# Side-chain swaps in an antibody Fv against an Rha family transcriptional regulator

The target is an Rha family transcriptional regulator: MSTDISIRVPKEMATPAEFAEWEGISRGSVYQKIHHGRLAKYMVKKDKNKGRVSLRYLMYKADQVRESLGHSNFRIIVGQ

The starting Fv, with VH and VL each numbered sequentially: VH: QITLKESGPTLVKPTQTLTLTCTFSGFSGDSLTIAFSWIRQPPGKALEWLASIFVDDFKLYNPSLKSRLTVTKDTSKNQVVLTMTNMDPVDTATYYCARSDYASSSYWGQGTLVTVSS VL: DIQMTQSPSSLSTSVGDRVTITCRASQDVDDWLAWYQQKPGKAPKLLIYDATNLASGVASRFSGSGSGTDFTFTISSLQPEDVATYFCQQSYSDHHTFGQGTKLEIK

Folding the sequences together gives this model.
């Protein structure tokens, strides 16, 4: 039985702008998701002195795929 | 104790530029989930959102007022500053500074009434 | 722009009654809708965020429901201290818009 579902993501981490581009939503929508706690699980602050946001995009996509499929039989491939 | 307080002039003449400062305390202004907003309310009327500033200094402005508004944040001073150019008597309102995050209640300043009159 | 229309514009009812206020968005706003209470001379107070979530420290008689374009705010049993104007606000679009408000009074 084939269980080799592979999902490609551009990078493991995303800025809010990259997340917006790859998800096809506005940057405003991404900041609203952050503000509403929808991305809390994936958030990393890269520089404590500047308040920059980095999002664990690989983790985000893995969770989306898992919820959509109802199982974890897939892999995430970085790059392209 | 989380607090926000608006300060600035209470009387402004038409055509002048309004600068309001929101001074906050009791939390770090560079938390990843915090947004600051400016909202105004003309006497007896509905609330009108003006601008928001987010963690990466990403800003959103009310599009009908965008050419007149600037919002900035200086977390080292615990301040958010609103500038609104070319004031008009219709801009008479109470101006509020507010903080929101996704997991807790919104915090509002008490507001400051700004009257625009000759 | 997303227009937020509240109904009714004013409401007068009795202590203990169930109160229902609606908010309709001109476009889909997902569940990114908040309800605020404002008493005269005071800043607004957040009651409900993300359409259904009770804000911290807010009494359990307040609730919200709905998603998309049609939203309902409910006070299960009206108390005297609930006399206020109530506003909805969407934050889905890049222009955060408020409803016109609903003034709630006690008979």
């Amino acid at each position: 039985m084939s269980t080799d579902i592979s999902i490609r993501v551009p990078k493991e981490m995303a800025t809010p702008a990259e997340f917006a581009e790859w998800e096809g939503i506005s940057r405003g929508s991404v900041y609203q998701k952050i503000h509403h706690g929808r991305l809390a699980k994936y958030m990393v602050k890269k520089d404590k002195n500047k308040g920059r946001v980095s999002l664990r995009y690989l983790m985000y996509k893995a969770d989306q795929v898992r919820e959509s499929l109802g199982h974890s039989n897939f892999r995430i491939i970085v790059g392209q | 104790q989380i607090t926000l307080k608006e300060s600035g002039p209470t009387l402004v003449k038409p055509t002048q530029t309004l600068t309001l400062t929101c001074t906050f305390s009791g939390f770090s202004g560079d938390s990843l989930t915090i947004a600051f907003s400016w909202i105004r309310q003309p006497p007896g009327k509905a609330l009108e959102w003006l601008a928001s500033i987010f963690v990466d200094d990403f800003k959103l402005y009310n599009p009908s007022l965008k050419s007149r508004l600037t919002v900035t944040k200086d977390t080292s001073k615990n301040q958010v500053v609103l500038t609104m150019t070319n004031m008009d008597p219709v801009d008479t309102a109470t101006y509020y500074c507010a903080r929101s995050d996704y997991a807790s209640s919104s915090y509002w300043g008490q507001g400051t009434l700004v009257t625009v009159s000759s | 722009d997303i227009q937020m229309t509240q109904s009714p514009s004013s409401l007068s009812t009795s202590v203990g009654d169930r109160v229902t206020i609606t908010c309709r968005a001109s476009q889909d706003v997902d569940d990114w809708l908040a309800w605020y209470q404002q008493k005269p001379g005071k800043a607004p107070k957040l009651l409900i965020y993300d359409a259904t979530n009770l804000a911290s420290g807010v009494a359990s008689r307040f609730s919200g429901s709905g998603s998309g374009t049609d939203f309902t705010f409910t006070i299960s049993s009206l108390q005297p201290e609930d006399v206020a104007t109530y506003f909805c606000q969407q934050s889905y679009s890049d222009h955060h818009t408020f409803g016109q408000g609903t003034k709630l009074e006690i008979k």

All structures and binding outcomes here are computed predictions, with no affinity measurements behind them.

1. What does VL D94L, in CDR-L3, do to the starting design? Result: The swap is predicted to be deleterious and is dropped. The aspartate only grazes target S26, G28 and S29, yet with leucine the complex cannot be modelled reliably. A greasy side chain may suit this small, polar patch poorly.

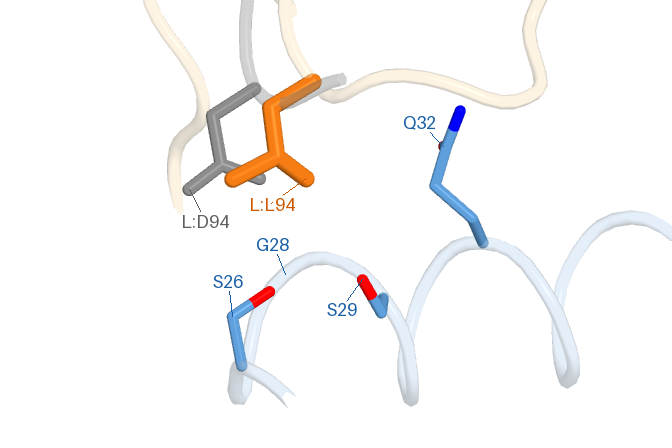
VL D94L is shown with the old side chain in gray, the new one in orange, and target S26, G28, S29 and Q32 in blue. Here and below, any dashes link polar atoms that lie close in one sampled model; the text goes by what most predictions agree on, which may be fewer bonds.

2. How does a positive charge in CDR-H1, VH L32K, fare? Result: The prediction is roughly neutral, so leucine stays. Leucine rests against target M43 and K45, whereas lysine merely brushes K45. Elsewhere, VL D94 gains a hydrogen bond to target S26 and VH Y102 loses its backbone bond to target H35. The leucine's packing appears dispensable.

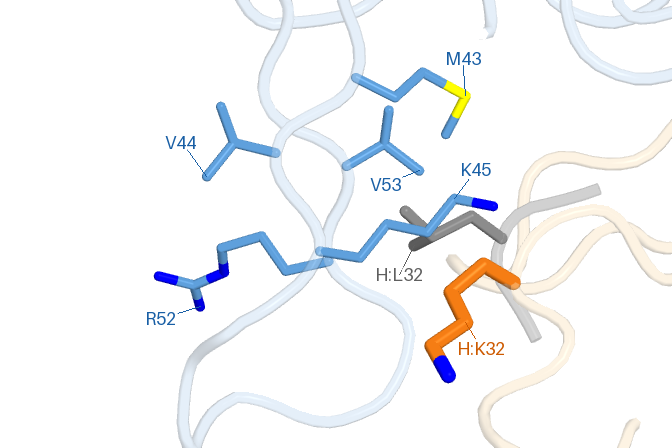
VH L32K is shown beside target M43, K45 and V53.

3. What follows from VH D56L in CDR-H2? Result: This design is predicted to be strongly deleterious and is set aside. Aspartate packs against target Y31 and V53, hydrogen bonding to Y31 and the V53 backbone. Leucine has a similar shape but no polar tip, and it yields no dependable binding pose, which suggests that those bonds matter.

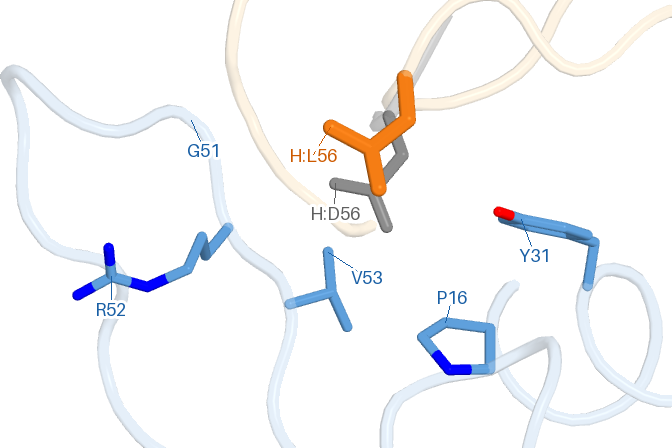
VH D56L appears with target Y31, R52 and V53.

4. Does VL D50T, in CDR-L2, change the picture? Result: It is predicted to be about neutral, and aspartate is retained. A hydrogen bond to target H36 and a salt bridge to R38 give way to simple packing on H36. VL D31 also pairs with target R38, which may cushion the loss.

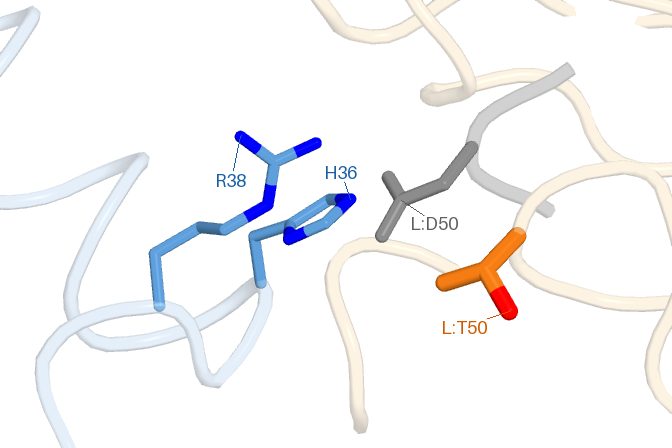
Target H36 and R38 are drawn beside VL D50T.

5. What about lengthening an acid in CDR-H1 with VH D30E? Result: An essentially neutral effect is predicted, and the swap is not kept. A glancing contact with target K48 becomes an equally faint one with K50 and G51, so neither acid forms a salt bridge. VL D94 and VL H96 gain packing on target G28 and Q32 respectively, while VH Y102 loses its backbone bond to target H35.

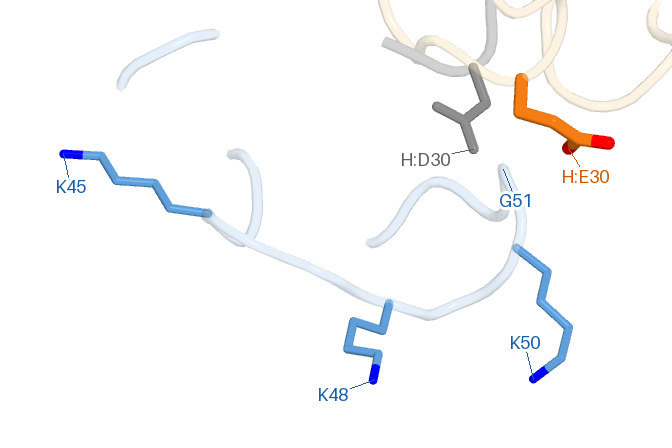
VH D30E is shown near target K48, K50 and G51.

6. How does an aromatic ring in CDR-L3, VL D94Y, compare with the best design so far? Result: It is predicted to be deleterious, so aspartate remains. Its light touch on target S26, G28 and S29 is replaced by an uncertain pose. Tyrosine and leucine both add bulk and remove charge, and either change could be responsible.

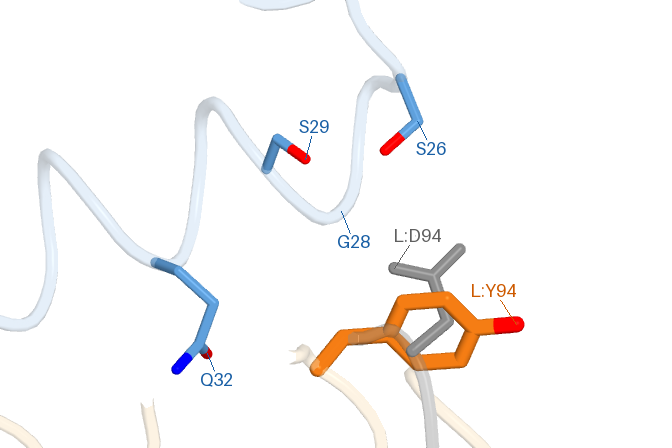
VL D94Y appears with target S26, G28, S29 and Q32.

7. What does an extra methylene in CDR-H2, VH D56E, do? Result: The swap is predicted to be beneficial, making this the best design so far. Glutamate keeps the hydrogen bonds and packing at target Y31 and V53 and adds packing on R52. Its reach may let the loop settle more comfortably, since VH V55 now meets target Y31 and VH L60 meets target Q32. A backbone bond to that glutamine also shifts from VL S91 to VL Y92.

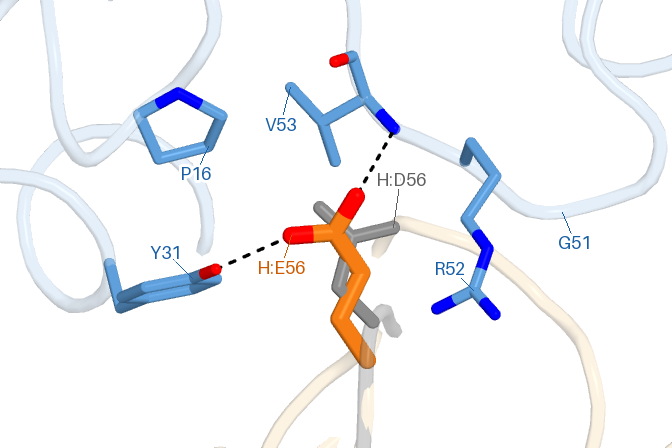
VH D56E is drawn with target Y31, R52 and V53.

8. With that glutamate in place, what comes of nearby VH F54I? Result: A strongly deleterious effect is predicted, and phenylalanine stays. Its ring lies against target H35, while the isoleucine design cannot be placed with confidence. A flat aromatic face probably offers support that a shorter, branched side chain cannot.

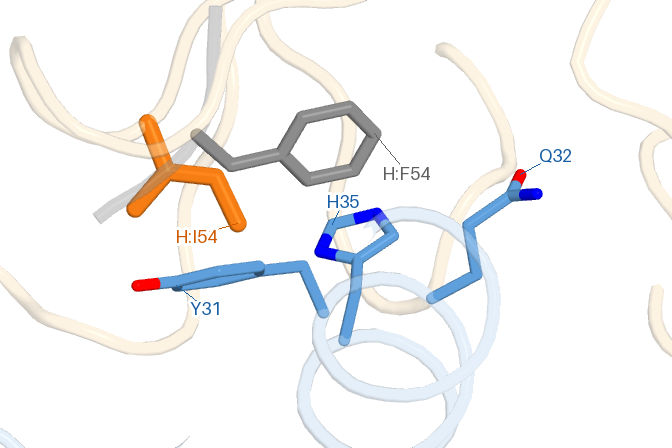
VH F54I, laid onto the earlier design's pose, is shown with target Y31, Q32 and H35.

9. What happens when VL D31N turns a CDR-L1 acid into an amide? Result: The design is predicted to be about neutral and is not adopted. The salt bridge to target R38 becomes a hydrogen bond. An uncharged polar partner seems sufficient, at least while VL D50 is present.

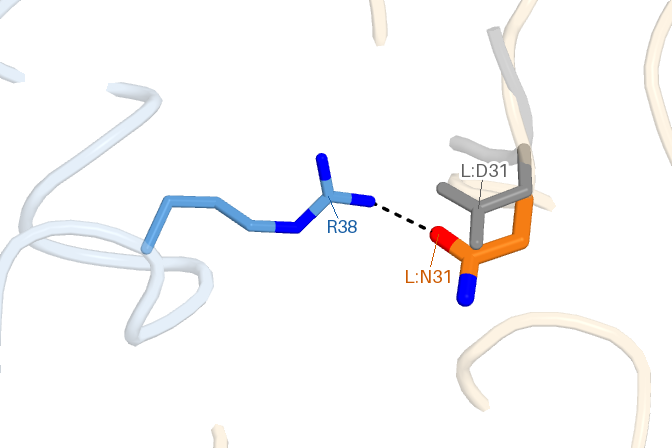
VL D31N appears beside target R38.

10. Does side-chain branching matter in CDR-H1, as in VH L32I? Result: The predicted effect is close to neutral, leaving leucine in place. In the best design so far, leucine contacts target M43 and G51, and isoleucine extends this to K48 and V53. Touching more residues does not necessarily improve a design.

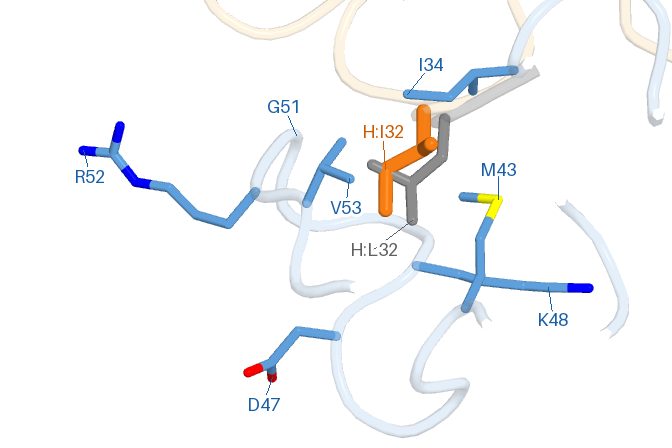
VH L32I is shown among target M43, K48, G51 and V53.

11. How does a smaller aromatic in CDR-L1, VL W32Y, perform? Result: It is predicted to be roughly neutral, and tryptophan is kept. Tyrosine still covers target Q32, H36 and R38 but misses K33. The backbones of VL Y92 and VL S93 lose their bonds to target Q32, VH L60 moves from target Q32 to G28, and VL D94 bonds to target S26. Either ring seems able to supply the main packing.

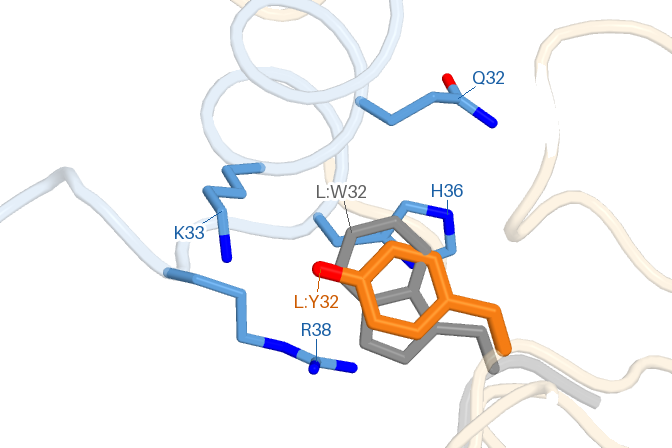
Target Q32, K33, H36 and R38 are drawn around VL W32Y.

12. What is the effect of VH A103P in CDR-H3? Result: Proline is predicted to be beneficial and is carried forward alongside VH D56E. Neither alanine nor proline makes a lasting contact with the target, so contacts do not explain the gain. Proline restricts the backbone and might steady a useful loop shape.

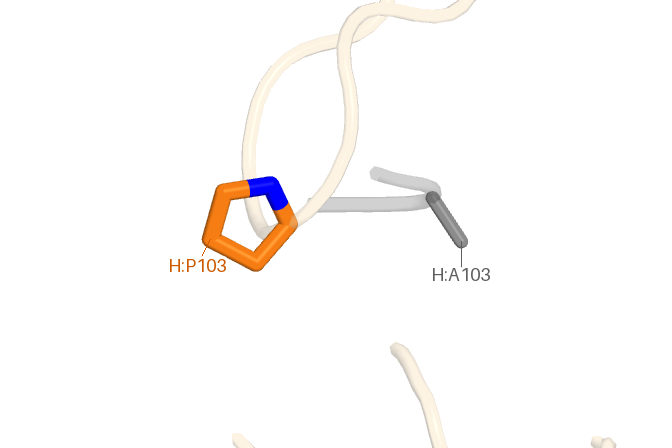
VH A103P is shown with the old binder laid onto the new pose and no target residue close enough to draw.

13. What if VL Y92F removes a hydroxyl from CDR-L3? Result: The prediction is about neutral, and tyrosine stays. Both residues only skim target Q32, so the hydroxyl appears to contribute little.

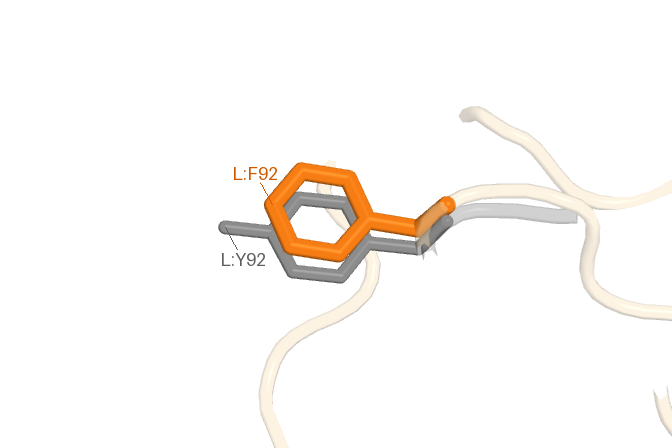
VL Y92F is shown with no target residue near enough to include.

14. How does VL H96N, further along that loop, turn out? Result: This swap is predicted to be nearly neutral and is left behind. Histidine packs against and hydrogen bonds to target Q32, which asparagine hardly reaches. VL D94 also loses a bond to that glutamine, but new bonds from the VL S91 backbone to target Q32 and from VL S93 to target S29 may compensate.

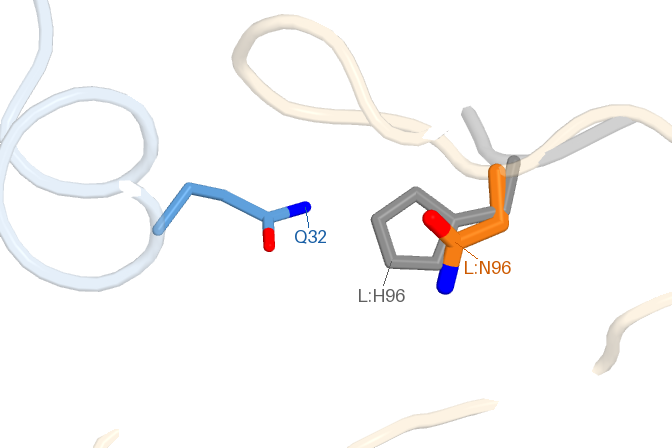
VL H96N appears next to target Q32.

15. What does a larger side chain do in CDR-L3, with VL S93H? Result: Its predicted effect is essentially neutral, so serine remains. Both residues bond to target Q32 through the backbone, which probably explains why the side chain makes little difference.

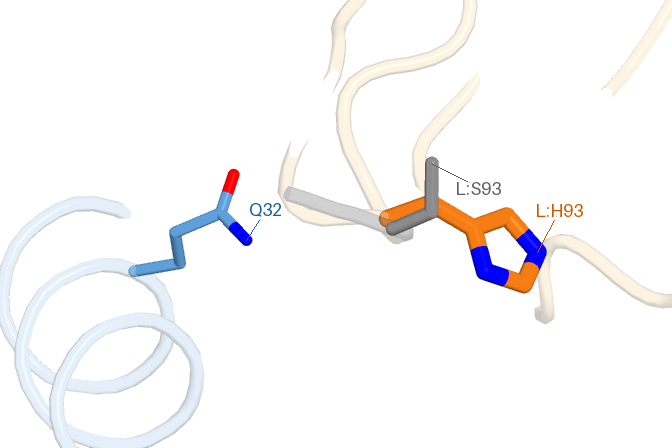
Target Q32 is drawn with VL S93H.

16. What comes of reversing a CDR-H2 charge with VH E56R? Result: The design is predicted to be strongly deleterious and is discarded. Glutamate bonds to target Y31 and the V53 backbone, whereas arginine gives no trustworthy pose. Its side chain cannot accept hydrogen bonds, and its bulk and positive charge may sit badly near target R52.

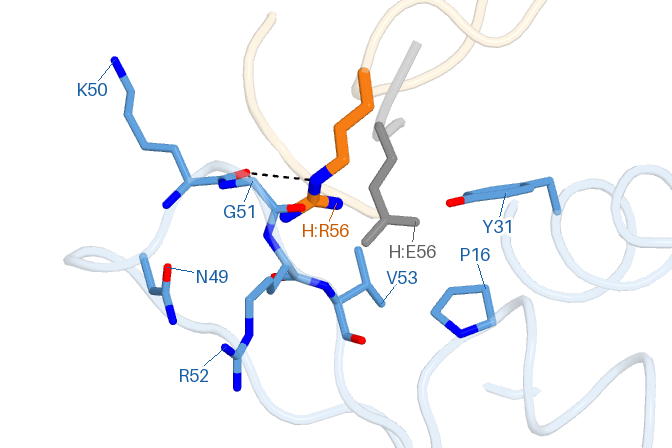
VH E56R is shown with target Y31, K50, R52 and V53.

17. How does VH E56I fare at the same position? Result: It is predicted to be deleterious, so glutamate stays. Isoleucine packs against target Y31 and G51 but loses the hydrogen bonds and the packing on R52 and V53. VH V55 also leaves target V53, VH L60 shifts from target Q32 to G28, and VL S91 redirects its bond from target H36 to Q32 as VL D50 bonds to that histidine. Packing alone seems an inadequate substitute for the carboxylate.

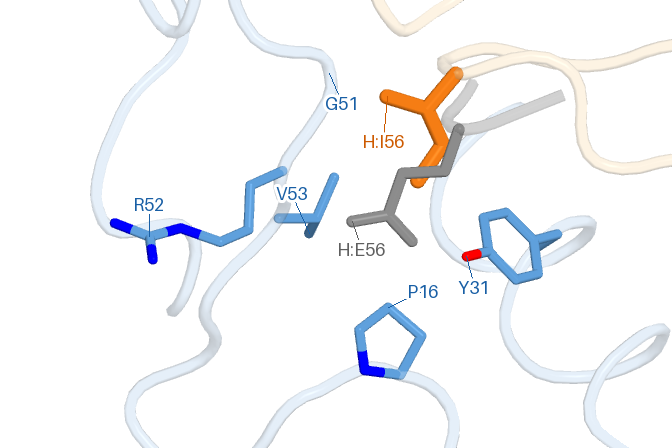
VH E56I appears with target Y31, G51, R52 and V53.

18. What happens when VH Y102G removes a side chain from CDR-H3? Result: The swap is predicted to be beneficial and is kept. Tyrosine lies across target H35, H36 and G37 and bonds to the H36 backbone, while glycine only grazes H35. However, VH P103 now packs against target H36, and VL D50 replaces VL S91 in bonding to it. VH L60 moves from target Q32 to G28, and VL S93 loses its backbone bond to target Q32. Glycine's small size and flexibility may let the neighboring proline approach the target.

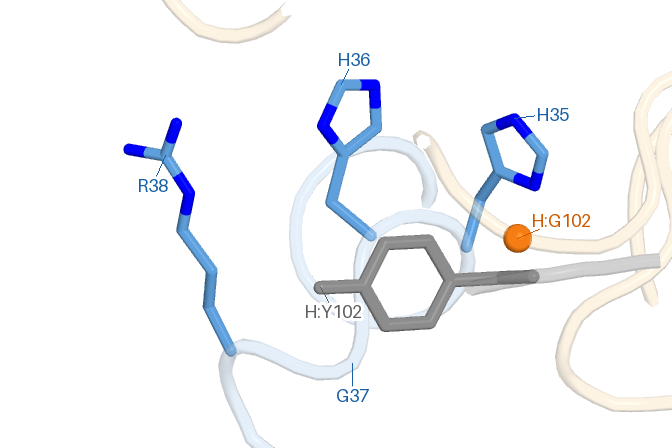
VH Y102G is drawn with target H35, H36, G37 and R38.

The best design overall carries VH D56E + VH A103P + VH Y102G, a combination predicted to be strongly beneficial relative to the start, with a confidently modelled interface.

Its sequence is: VH: QITLKESGPTLVKPTQTLTLTCTFSGFSGDSLTIAFSWIRQPPGKALEWLASIFVEDFKLYNPSLKSRLTVTKDTSKNQVVLTMTNMDPVDTATYYCARSDGPSSSYWGQGTLVTVSS VL: DIQMTQSPSSLSTSVGDRVTITCRASQDVDDWLAWYQQKPGKAPKLLIYDATNLASGVASRFSGSGSGTDFTFTISSLQPEDVATYFCQQSYSDHHTFGQGTKLEIK

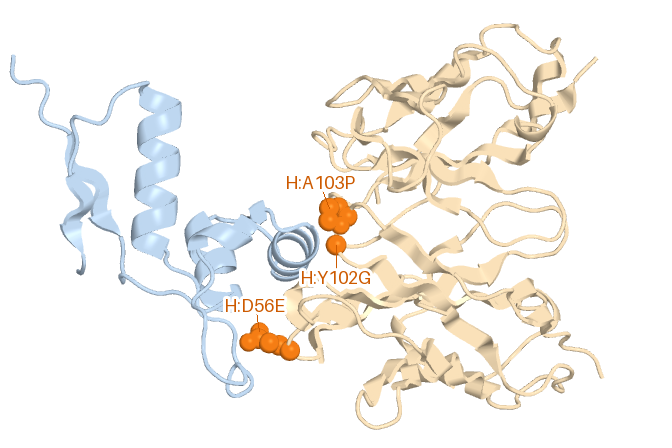
The whole final complex is shown with the target in pale blue, the binder in pale orange and the side chains that differ from the start as orange spheres.

Against this target, the predictions favor a binder that covers the helical stretch from target R27 to R38 and anchors beside it through CDR-H2. VH position 56 prefers an acid, glutamate over aspartate, to bond with target Y31 and the V53 backbone. VH F54 supplies an aromatic face against target Y31, Q32 and H35, flanked by VH V55 and VH F58, which pack on the target but are untested. In CDR-H3, proline is favored at VH 103, where it meets target H36 once VH 102 is glycine.

On the VL side, the modelled interface uses an aromatic at VL 32 and polar residues at VL 31 and VL 50 around target H36 and R38, where either acid can be exchanged singly with little effect. CDR-L3 tolerates several arrangements of bonds to target Q32. The predictions argue against hydrophobic or positive side chains at VH 56, a branched aliphatic in place of VH F54, and bulky uncharged replacements for VL D94.